# Changes to a nanobody against a cyanobacterial response regulatory domain

The starting design was a 125-residue nanobody (VHH) that sat against a strand and the neighbouring helices and loops of its target, a response regulatory domain-containing protein from Cyanobacteriota. All structures and binding outcomes here were predicted from computer models, and none was measured.

Target sequence: MSKTVLIVDDEADALAIAVLALQMKTDWILLQASSGHQALEIILEQKPDLILLDMMMPDMDGRATLKKIREKYDSQALPVILVTAKVQPISQTGIDPNDVTTVFIKPFRPLELADQIRTVLGWSN

Starting design: QVQLVESGGGLVQAGGSLRLSCAASGFTLSKFSAAWFRRAPGKEREFVAAIRPGDGPTYYADSVKGRFTISRDHAKNTVSLQMNSLRPEDTAVYYCAALLPYGAPVDEEENYDYWGQGTRVTVSA

Predicted complex (target, then binder):
């Protein structure tokens, strides 16, 4: 059964890289948002099976977006993988580790992204 | 509340074996990279071994490679360190640690989110 994945990133190049990487290796339905606000609108219309959520976005960053998501969906109902260019302990970010599946570090290695997602979510090929 | 608790430390003769265990509560340890670090008397804390989320790849410091094995027990929410062919220089306090960001370097202690209190291992000549 095909999965629906929402990718949220305000940087167009980063968004395009993630989309291309997943298109190369999956039949997943890929939804795209360029902001936290747009992501929340999309989620209301169509609940995805996974959100890839960038941490650093203007106005409504990944932490704020995650908080809004968790007001309606627990982590089992809607998995979220946070995405960041910065390696730092999640304990320093104020994010509850139970609210996310994991954190991915950018830039992605395109040939590996889909398999990394499958591994952390327990999805089959 | 997130907690890591080590056990299994003690006194052992050189050439002997010992098995350390690290139990997690308040989160699912298998979604984290888990690691062992150690601090020998008068020395800085150093990396010993790590395992990536799930049944992911393992990594070892050169000084323990071939002698130590890190493993998980998903049902018990634990990580273990099997230490064989122990030497006096393996004497240290051993710390369990957990790292959420996928792909962050596992051998850099500053990246780790959560730490146990440590368990003492003494290897007598």
């Amino acid at each position: 059964m095909s999965k629906t994945v929402l990718i949220v990133d305000d940087e167009a190049d980063a968004l395009a890289i993630a989309v291309l990487a997943l298109q190369m290796k999956t039949d997943w339905i890929l939804l795209q948002a360029s902001s936290g606000h747009q992501a929340l609108e999309i989620i209301l219309e169509q609940k995805p099976d996974l959100i890839l959520l960038d941490m650093m976005m203007p106005d409504m960053d990944g932490r704020a977006t995650l908080k809004k998501i968790r007001e309606k969906y627990d982590s089992q109902a809607l998995p979220v993988i946070l995405v960041t260019a910065k390696v730092q302990p999640i304990s320093q970010t104020g994010i509850d580790p139970n609210d996310v599946t994991t954190v991915f570090i950018k830039p992605f290695r395109p040939l590996e992204l889909a398999d990394q997602i499958r591994t952390v979510l327990g999805w089959s090929n | 509340q997130v907690q890591l608790v080590e056990s299994g430390g003690g006194l052992v003769q050189a050439g002997g074996s010992l098995r350390l265990s690290c139990a997690a509560s308040g989160f699912t340890l298998s979604k984290f990279s888990a690691a062992w670090f150690r601090r020998a008397p008068g020395k800085e804390r150093e990396f010993v071994a790590a395992i990536r989320p799930g049944d992911g790849p393992t990594y070892y410091a050169d000084s323990v490679k071939g002698r130590f094995t890190i493993s998980r027990d998903h049902a018990k929410n634990t990580v273990s360190l099997q230490m064989n062919s122990l030497r006096p220089e393996d004497t240290a306090v051993y710390y369990c640690a957990a790292l959420l960001p996928y792909g962050a370097p596992v051998d850099e202690e500053e990246n780790y989110d959560y730490w146990g209190q440590g368990t003492r291992v003494t290897v007598s000549a």

Numbering runs sequentially along each chain and follows no antibody scheme. CDR3 supplied most of the interface: binder Leu100, Pro101 and Tyr102 lay along target Thr102 to Phe104, while binder Asp113 and Tyr114 sat around target Ser91. In CDR1, Gly26 and Lys31 made hydrogen bonds to the target between Pro97 and Val100. Each trial was compared with the parent, the best design up to that point.

## Trial 1: p.Lys31Thr and p.Ala104Leu

Binder Lys31 hydrogen-bonded to the backbone of target Pro97 and Val100, and Ala104 in CDR3 grazed target Val87. Together, p.Lys31Thr and p.Ala104Leu were expected to weaken the complex greatly, and the parent was kept. The variant had no reliable pose. Threonine may have been too short to reach the backbone as lysine did, but the effects of the two changes could not be separated.

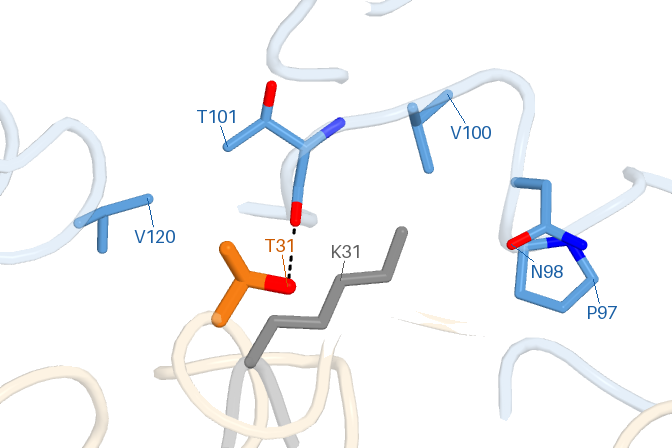
Binder p.Lys31Thr beside target Pro97, Asn98 and Val100, with the old side chain in gray, the new one in orange and target residues in blue. Here and below, any dashes link polar atoms that lie close in one sampled model; some don't hold up in repeat predictions, and the text doesn't count them.

## Trial 2: p.Leu100Tyr and p.Tyr114Leu

Binder Leu100 nestled among target Ile90, Pro97, Thr102 and Val103, its backbone hydrogen-bonding to Thr102. Binder Tyr114 rested on target Ser91 and Pro97. This exchange of leucine and tyrosine within CDR3 was predicted to disfavor binding strongly and was dropped. The binder could not be placed with confidence. Crowding at position 100, loss of the ring at 114, or both may have been responsible.

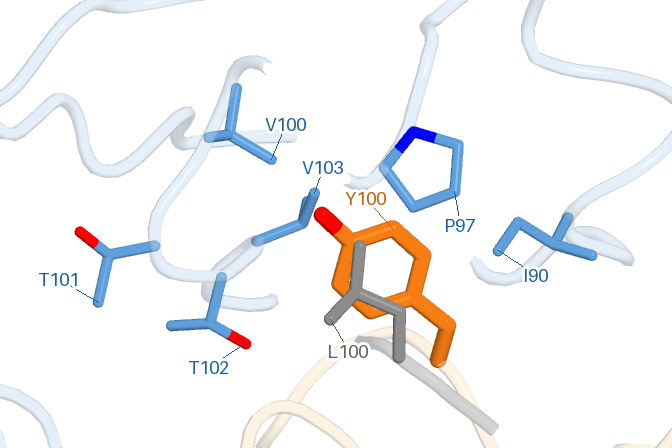
Binder p.Leu100Tyr among target Ile90, Pro97, Thr102 and Val103.

## Trial 3: p.Gly26Met and p.Leu100Phe

The backbone of binder Gly26 hydrogen-bonded to target Asn98, and binder Leu100 occupied its largely nonpolar site by target Ile90 and Val103. Introducing p.Gly26Met and p.Leu100Phe gave a decline in predicted binding, so neither was kept. The new contacts were uncertain. Methionine restricts the backbone more than glycine, and phenylalanine needs more room than leucine, so either could have disturbed the fit.

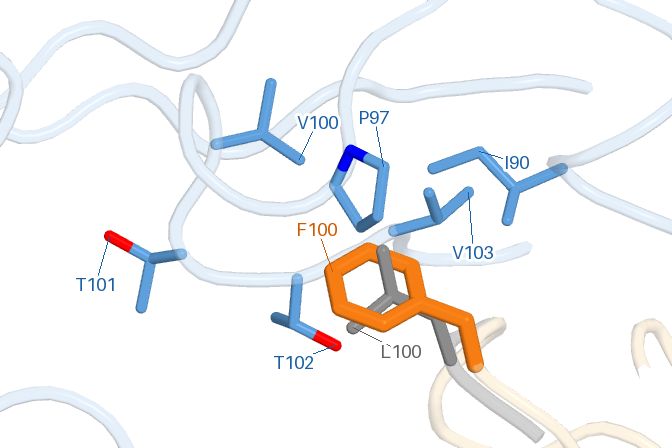
Binder p.Leu100Phe with target Ile90, Pro97, Thr102 and Val103.

## Trial 4: p.Tyr102Gly and p.Tyr114Leu

Binder Tyr102 shared a backbone-to-backbone hydrogen bond with target Val103 and lay against Phe104, Gln116 and Val120. Binder Tyr114 covered target Ser91 and Pro97. With glycine and leucine in their respective places, the binder was predicted to bind far less strongly, and the parent stayed. No dependable pose emerged. Removing both rings probably cost much of the buried surface, although the share of each was unknown.

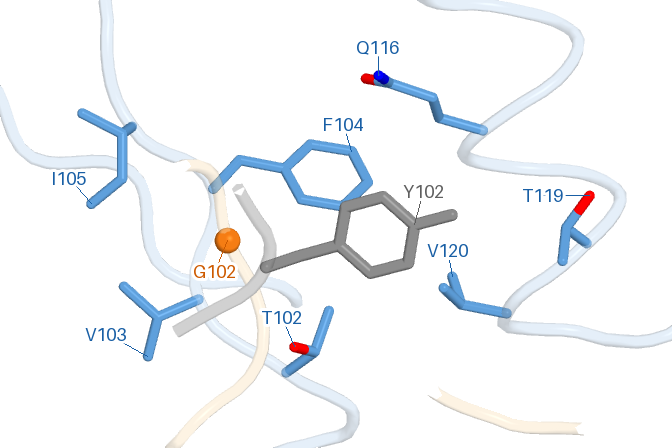
Binder p.Tyr102Gly, laid onto the parent's pose, with target Val103, Phe104, Gln116 and Val120.

## Trial 5: p.Lys31Arg

Arginine replaced binder Lys31, the CDR1 residue that bonded to the backbone of target Pro97 and Val100. The takeaway was that predicted binding held about steady, and the parent was retained. Arg31 reached the same two residues, while binder Leu100 lost its contact with target Val103. Both long, positively charged side chains can donate hydrogen bonds to backbone carbonyls, which likely made them interchangeable here.

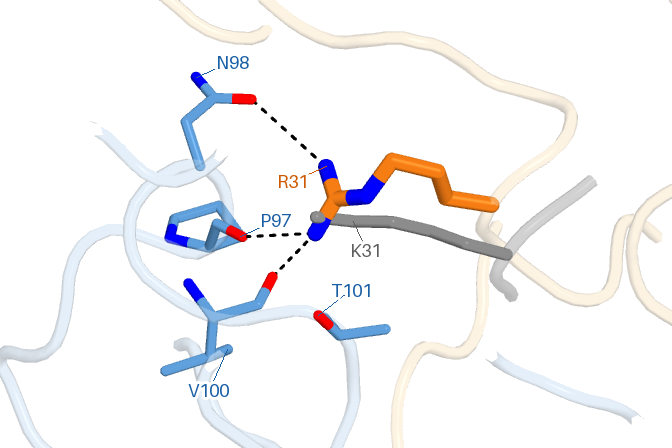
Binder p.Lys31Arg next to target Pro97, Asn98, Val100 and Thr101.

## Trial 6: p.Leu100Tyr

Tyrosine replaced binder Leu100, which touched target Ile90, Pro97, Thr102 and Val103, with nothing else altered. The change was expected to weaken the complex greatly and was discarded. The variant's pose was unresolved, but the site plausibly could not take a longer, rigid ring with a polar tip. This change alone could account for the result of trial 2, which therefore said little about p.Tyr114Leu.

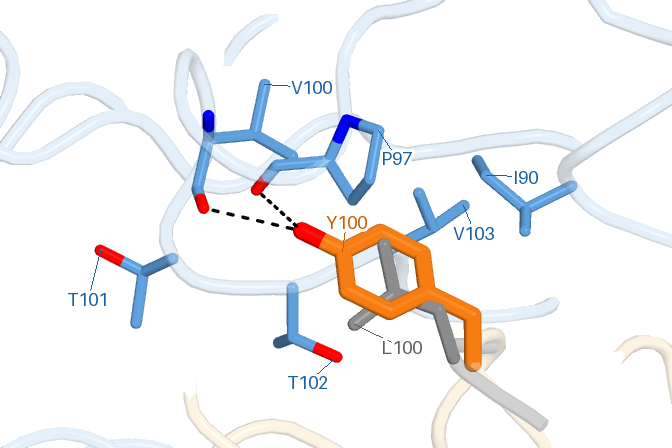
Binder p.Leu100Tyr with target Ile90, Pro97 and Val100 to Val103.

## Trial 7: p.Glu110Tyr and p.Asp113Val

In CDR3, Glu110 only brushed target Pro89. Binder Asp113 lay against target Pro89 and Ile90, hydrogen-bonded to the backbone of Ile90 and Ser91, and also bonded to Ser91 through its own backbone. The paired changes strongly disfavored binding in the prediction and were not kept. No pose could be trusted. Valine's side chain cannot form hydrogen bonds, which offered a likely explanation, though the new tyrosine may also have contributed.

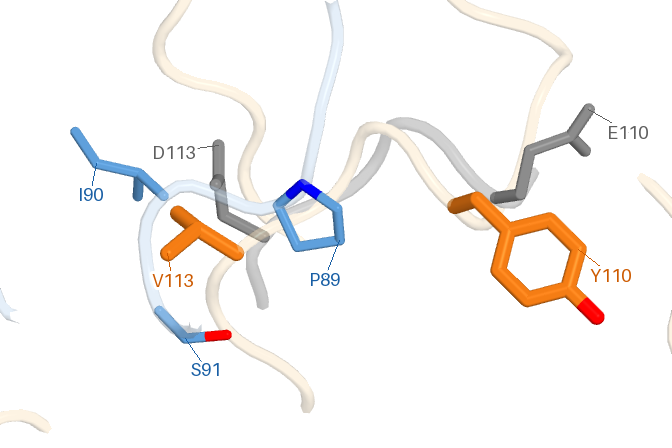
Binder p.Asp113Val and p.Glu110Tyr near target Pro89, Ile90 and Ser91.

## Trial 8: p.Gly103Leu

Binder Gly103, in CDR3, had no consistent contact with the target. Introducing leucine gave an improvement in predicted binding, and this variant became the parent. Leu103 made only glancing contact with target Gln116, too little to explain the gain. Replacing a flexible glycine may have steadied the loop beside binder Tyr102.

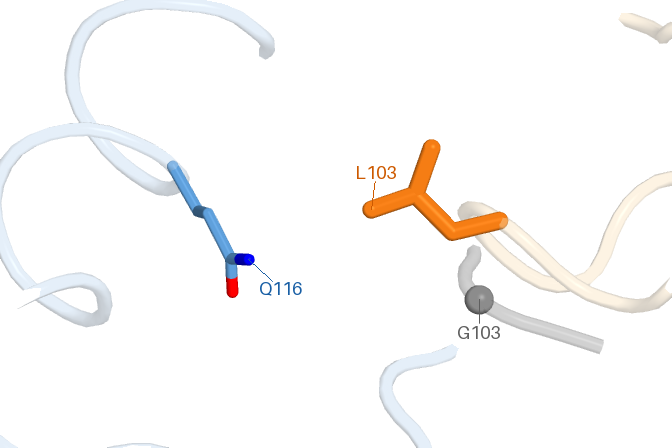
Binder p.Gly103Leu beside target Gln116.

## Trial 9: p.Pro105Ala

Binder Pro105, further along CDR3, made no lasting contact with the target. With alanine there, the binder was predicted to bind less strongly, so proline stayed. Ala105 did not engage the target either, and contacts did not explain the loss. The proline ring may have helped hold the loop in shape.

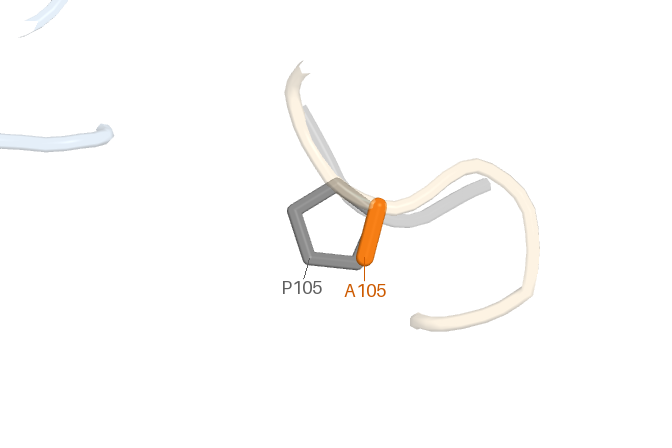
Binder p.Pro105Ala, with no target residue close enough to be drawn.

## Trial 10: p.Lys31Arg and p.Pro53Arg

In this parent, binder Lys31 bonded to the backbone of target Pro97 and Val100 and also leaned on Thr101. Pro53, in CDR2, had no stable target contact. When both became arginine, the upshot was that computed binding improved, and both changes were carried forward.

Arg31 kept the hydrogen bonds without the packing against Thr101, and Arg53 reached target Val120, perhaps using the nonpolar stem of its side chain. The neutral result of trial 5 pointed toward Arg53 as the source of the gain, but that trial had a different parent, and p.Pro53Arg was never tried alone.

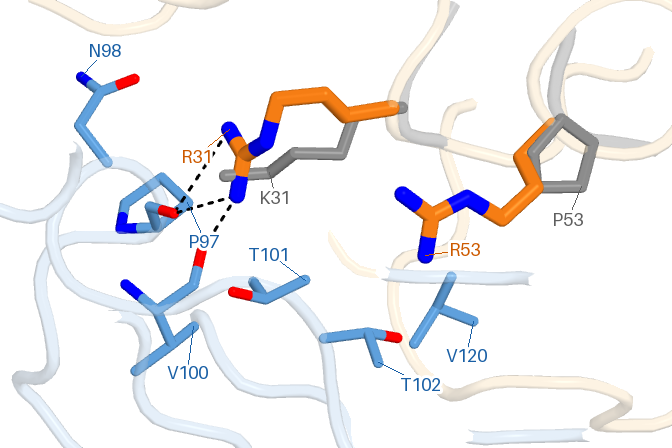
Binder p.Lys31Arg and p.Pro53Arg with target Pro97, Val100, Thr101 and Val120.

## Trial 11: p.Pro101Ala

Binder Pro101, in CDR3, rested against Val103 on the target strand. The change to alanine was expected to strengthen the complex, and it joined the parent. Ala101 only skimmed target Thr102, Val103 and Ile105, so added packing was an unlikely cause. A smaller, less constrained residue may have let its neighbours settle better along the strand.

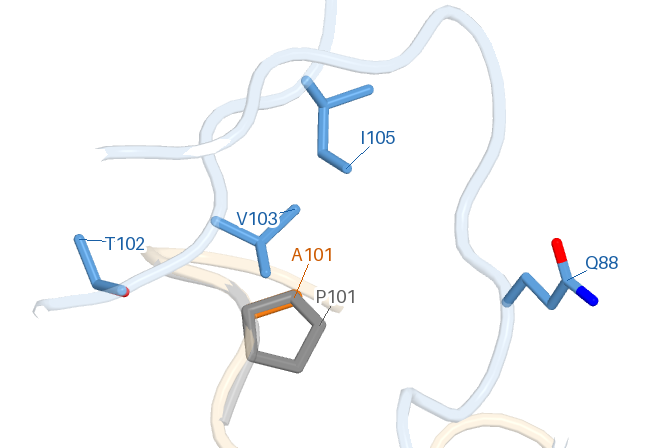
Binder p.Pro101Ala with target Gln88, Thr102, Val103 and Ile105.

## Trial 12: p.Tyr102Leu

Binder Tyr102 still paired with the backbone of target Val103 and contacted Phe104, Gln116 and Val120. Leucine at this point in the binding region was predicted to disfavor binding and was not adopted. Leu102 kept the hydrogen bond and all the same partners, so the contacts alone did not explain the decline. A branched side chain may have covered this surface less well than a flat ring.

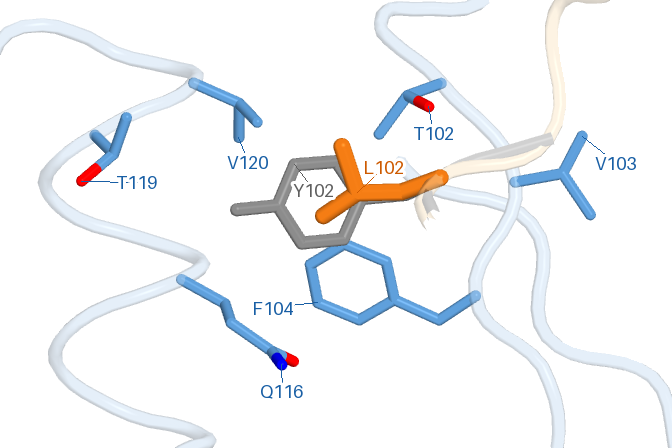
Binder p.Tyr102Leu against target Val103, Phe104, Gln116 and Val120.

## Trial 13: p.Asp113Tyr

Binder Asp113 sat against target Pro89 and Ile90, bonding to the Ile90 backbone through its side chain and to Ser91 through its own backbone. Introducing tyrosine brought a steep decline in predicted binding, and aspartate was kept.

Tyr113 touched target Ile90 and Ser91 but made neither hydrogen bond. Binder Leu100 lost contact with target Ile90 and Thr102, as did binder Tyr114 with target Ser91. New contacts from binder Phe27 to target Pro97, and from binder Ala101 to target Val87 and Ile105, did not compensate. A small carboxylate suits the exposed backbone NH groups at the start of a helix, and the bulky ring probably both removed that anchor and shifted the binder.

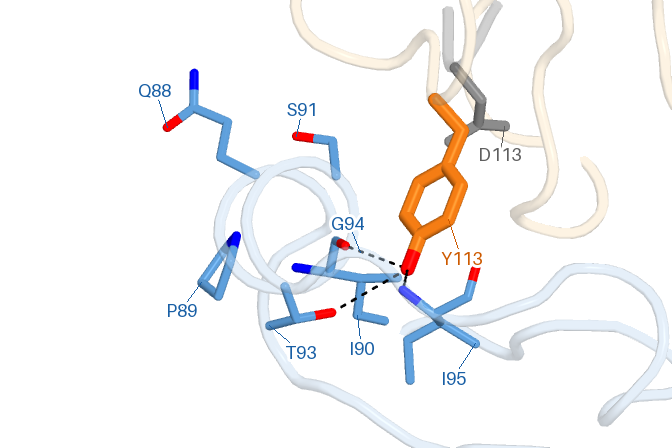
Binder p.Asp113Tyr near target Pro89, Ile90 and Ser91.

## Trial 14: p.Tyr102Phe

This change removed the hydroxyl from binder Tyr102, which lay against target Phe104, Gln116 and Val120. The edited binder was predicted to bind about as strongly, and the parent stayed. Phe102 preserved those contacts and the backbone bond with target Val103. Taken with the leucine result, this suggested that the ring mattered and the hydroxyl added little.

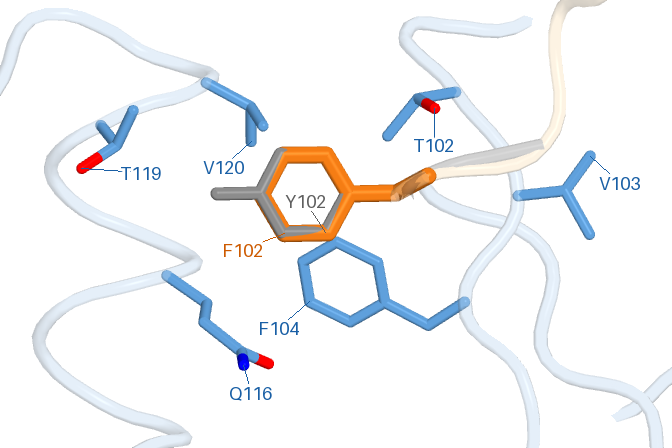
Binder p.Tyr102Phe with target Val103, Phe104, Gln116 and Val120.

## Trial 15: p.Glu110Tyr and p.Tyr114Val

Binder Glu110 lightly touched target Pro89, while binder Tyr114 now spanned target Ile90, Ser91 and Pro97. The takeaway for this pair was that modelled binding deteriorated, and neither change was kept. Tyr110 remained a marginal contact and Val114 had no steady hold on the target, although binder Leu100 gained contact with target Pro97. Valine's shorter reach was a plausible cause, but neither change was tested alone.

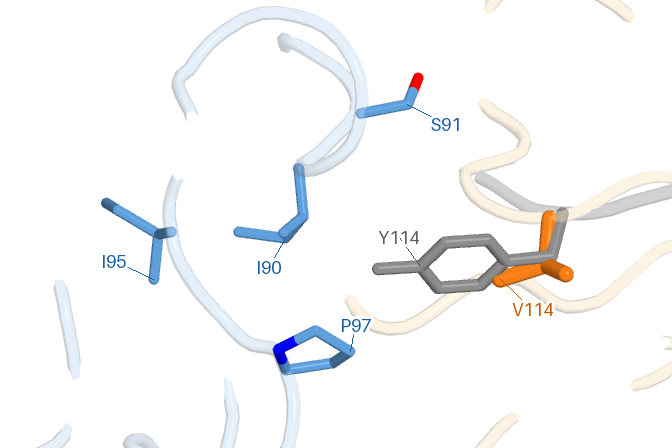
Binder p.Tyr114Val with target Ile90, Ser91, Ile95 and Pro97.

## Trial 16: p.Arg53Asn and p.Tyr102Arg

Binder Arg53 and Tyr102 both met target Val120, and the tyrosine also contacted target Phe104 and Gln116. The two changes were expected to weaken the complex greatly and were rejected.

Asn53 no longer engaged the target. Arg102 kept the backbone bond with target Val103 and lay against Thr102, Phe104 and Val120, but lost Gln116. Binder Arg31 gained a hydrogen bond to target Asn98. Shortening one side chain and placing a charge on a largely nonpolar patch may both have contributed to the loss.

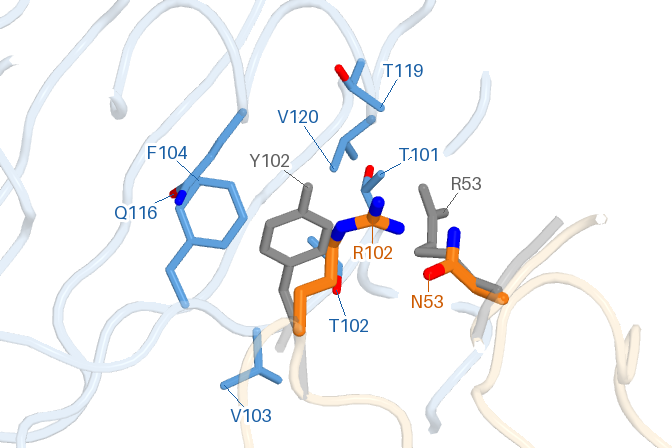
Binder p.Tyr102Arg and p.Arg53Asn with target Thr102, Phe104, Gln116 and Val120.

## Final design: p.Lys31Arg, p.Pro53Arg, p.Pro101Ala and p.Gly103Leu

The best design was the one from trial 11. It was predicted to bind far better than the start, with a confidently modelled interface.

Final sequence: QVQLVESGGGLVQAGGSLRLSCAASGFTLSRFSAAWFRRAPGKEREFVAAIRRGDGPTYYADSVKGRFTISRDHAKNTVSLQMNSLRPEDTAVYYCAALLAYLAPVDEEENYDYWGQGTRVTVSA

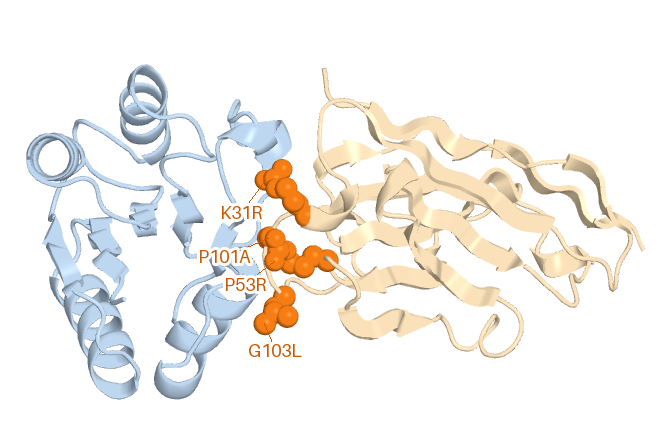
The whole final complex, with the target in pale blue, the binder in pale orange and the side chains that differ from the start as orange spheres.

The predictions favored a binder anchored through CDR3. Along the target strand, they favored leucine at binder position 100 and an aromatic ring, tyrosine or phenylalanine, at 102, with both residues making backbone hydrogen bonds. At target Ile90 and Ser91, they favored a small hydrogen-bond acceptor, binder Asp113, and probably a large ring at 114, though that position was never changed alone.

Around this core, lysine or arginine at binder position 31 suited the target backbone at Pro97 and Val100, and a long side chain at 53 appeared useful for reaching target Val120. Binder Ala101, Leu103 and Pro105 were preferred despite little direct contact, possibly for their effect on loop shape.

The changes to avoid in the binder, by these predictions, were tyrosine at 100 or 113, loss of the ring at 102, and alanine in place of Pro105.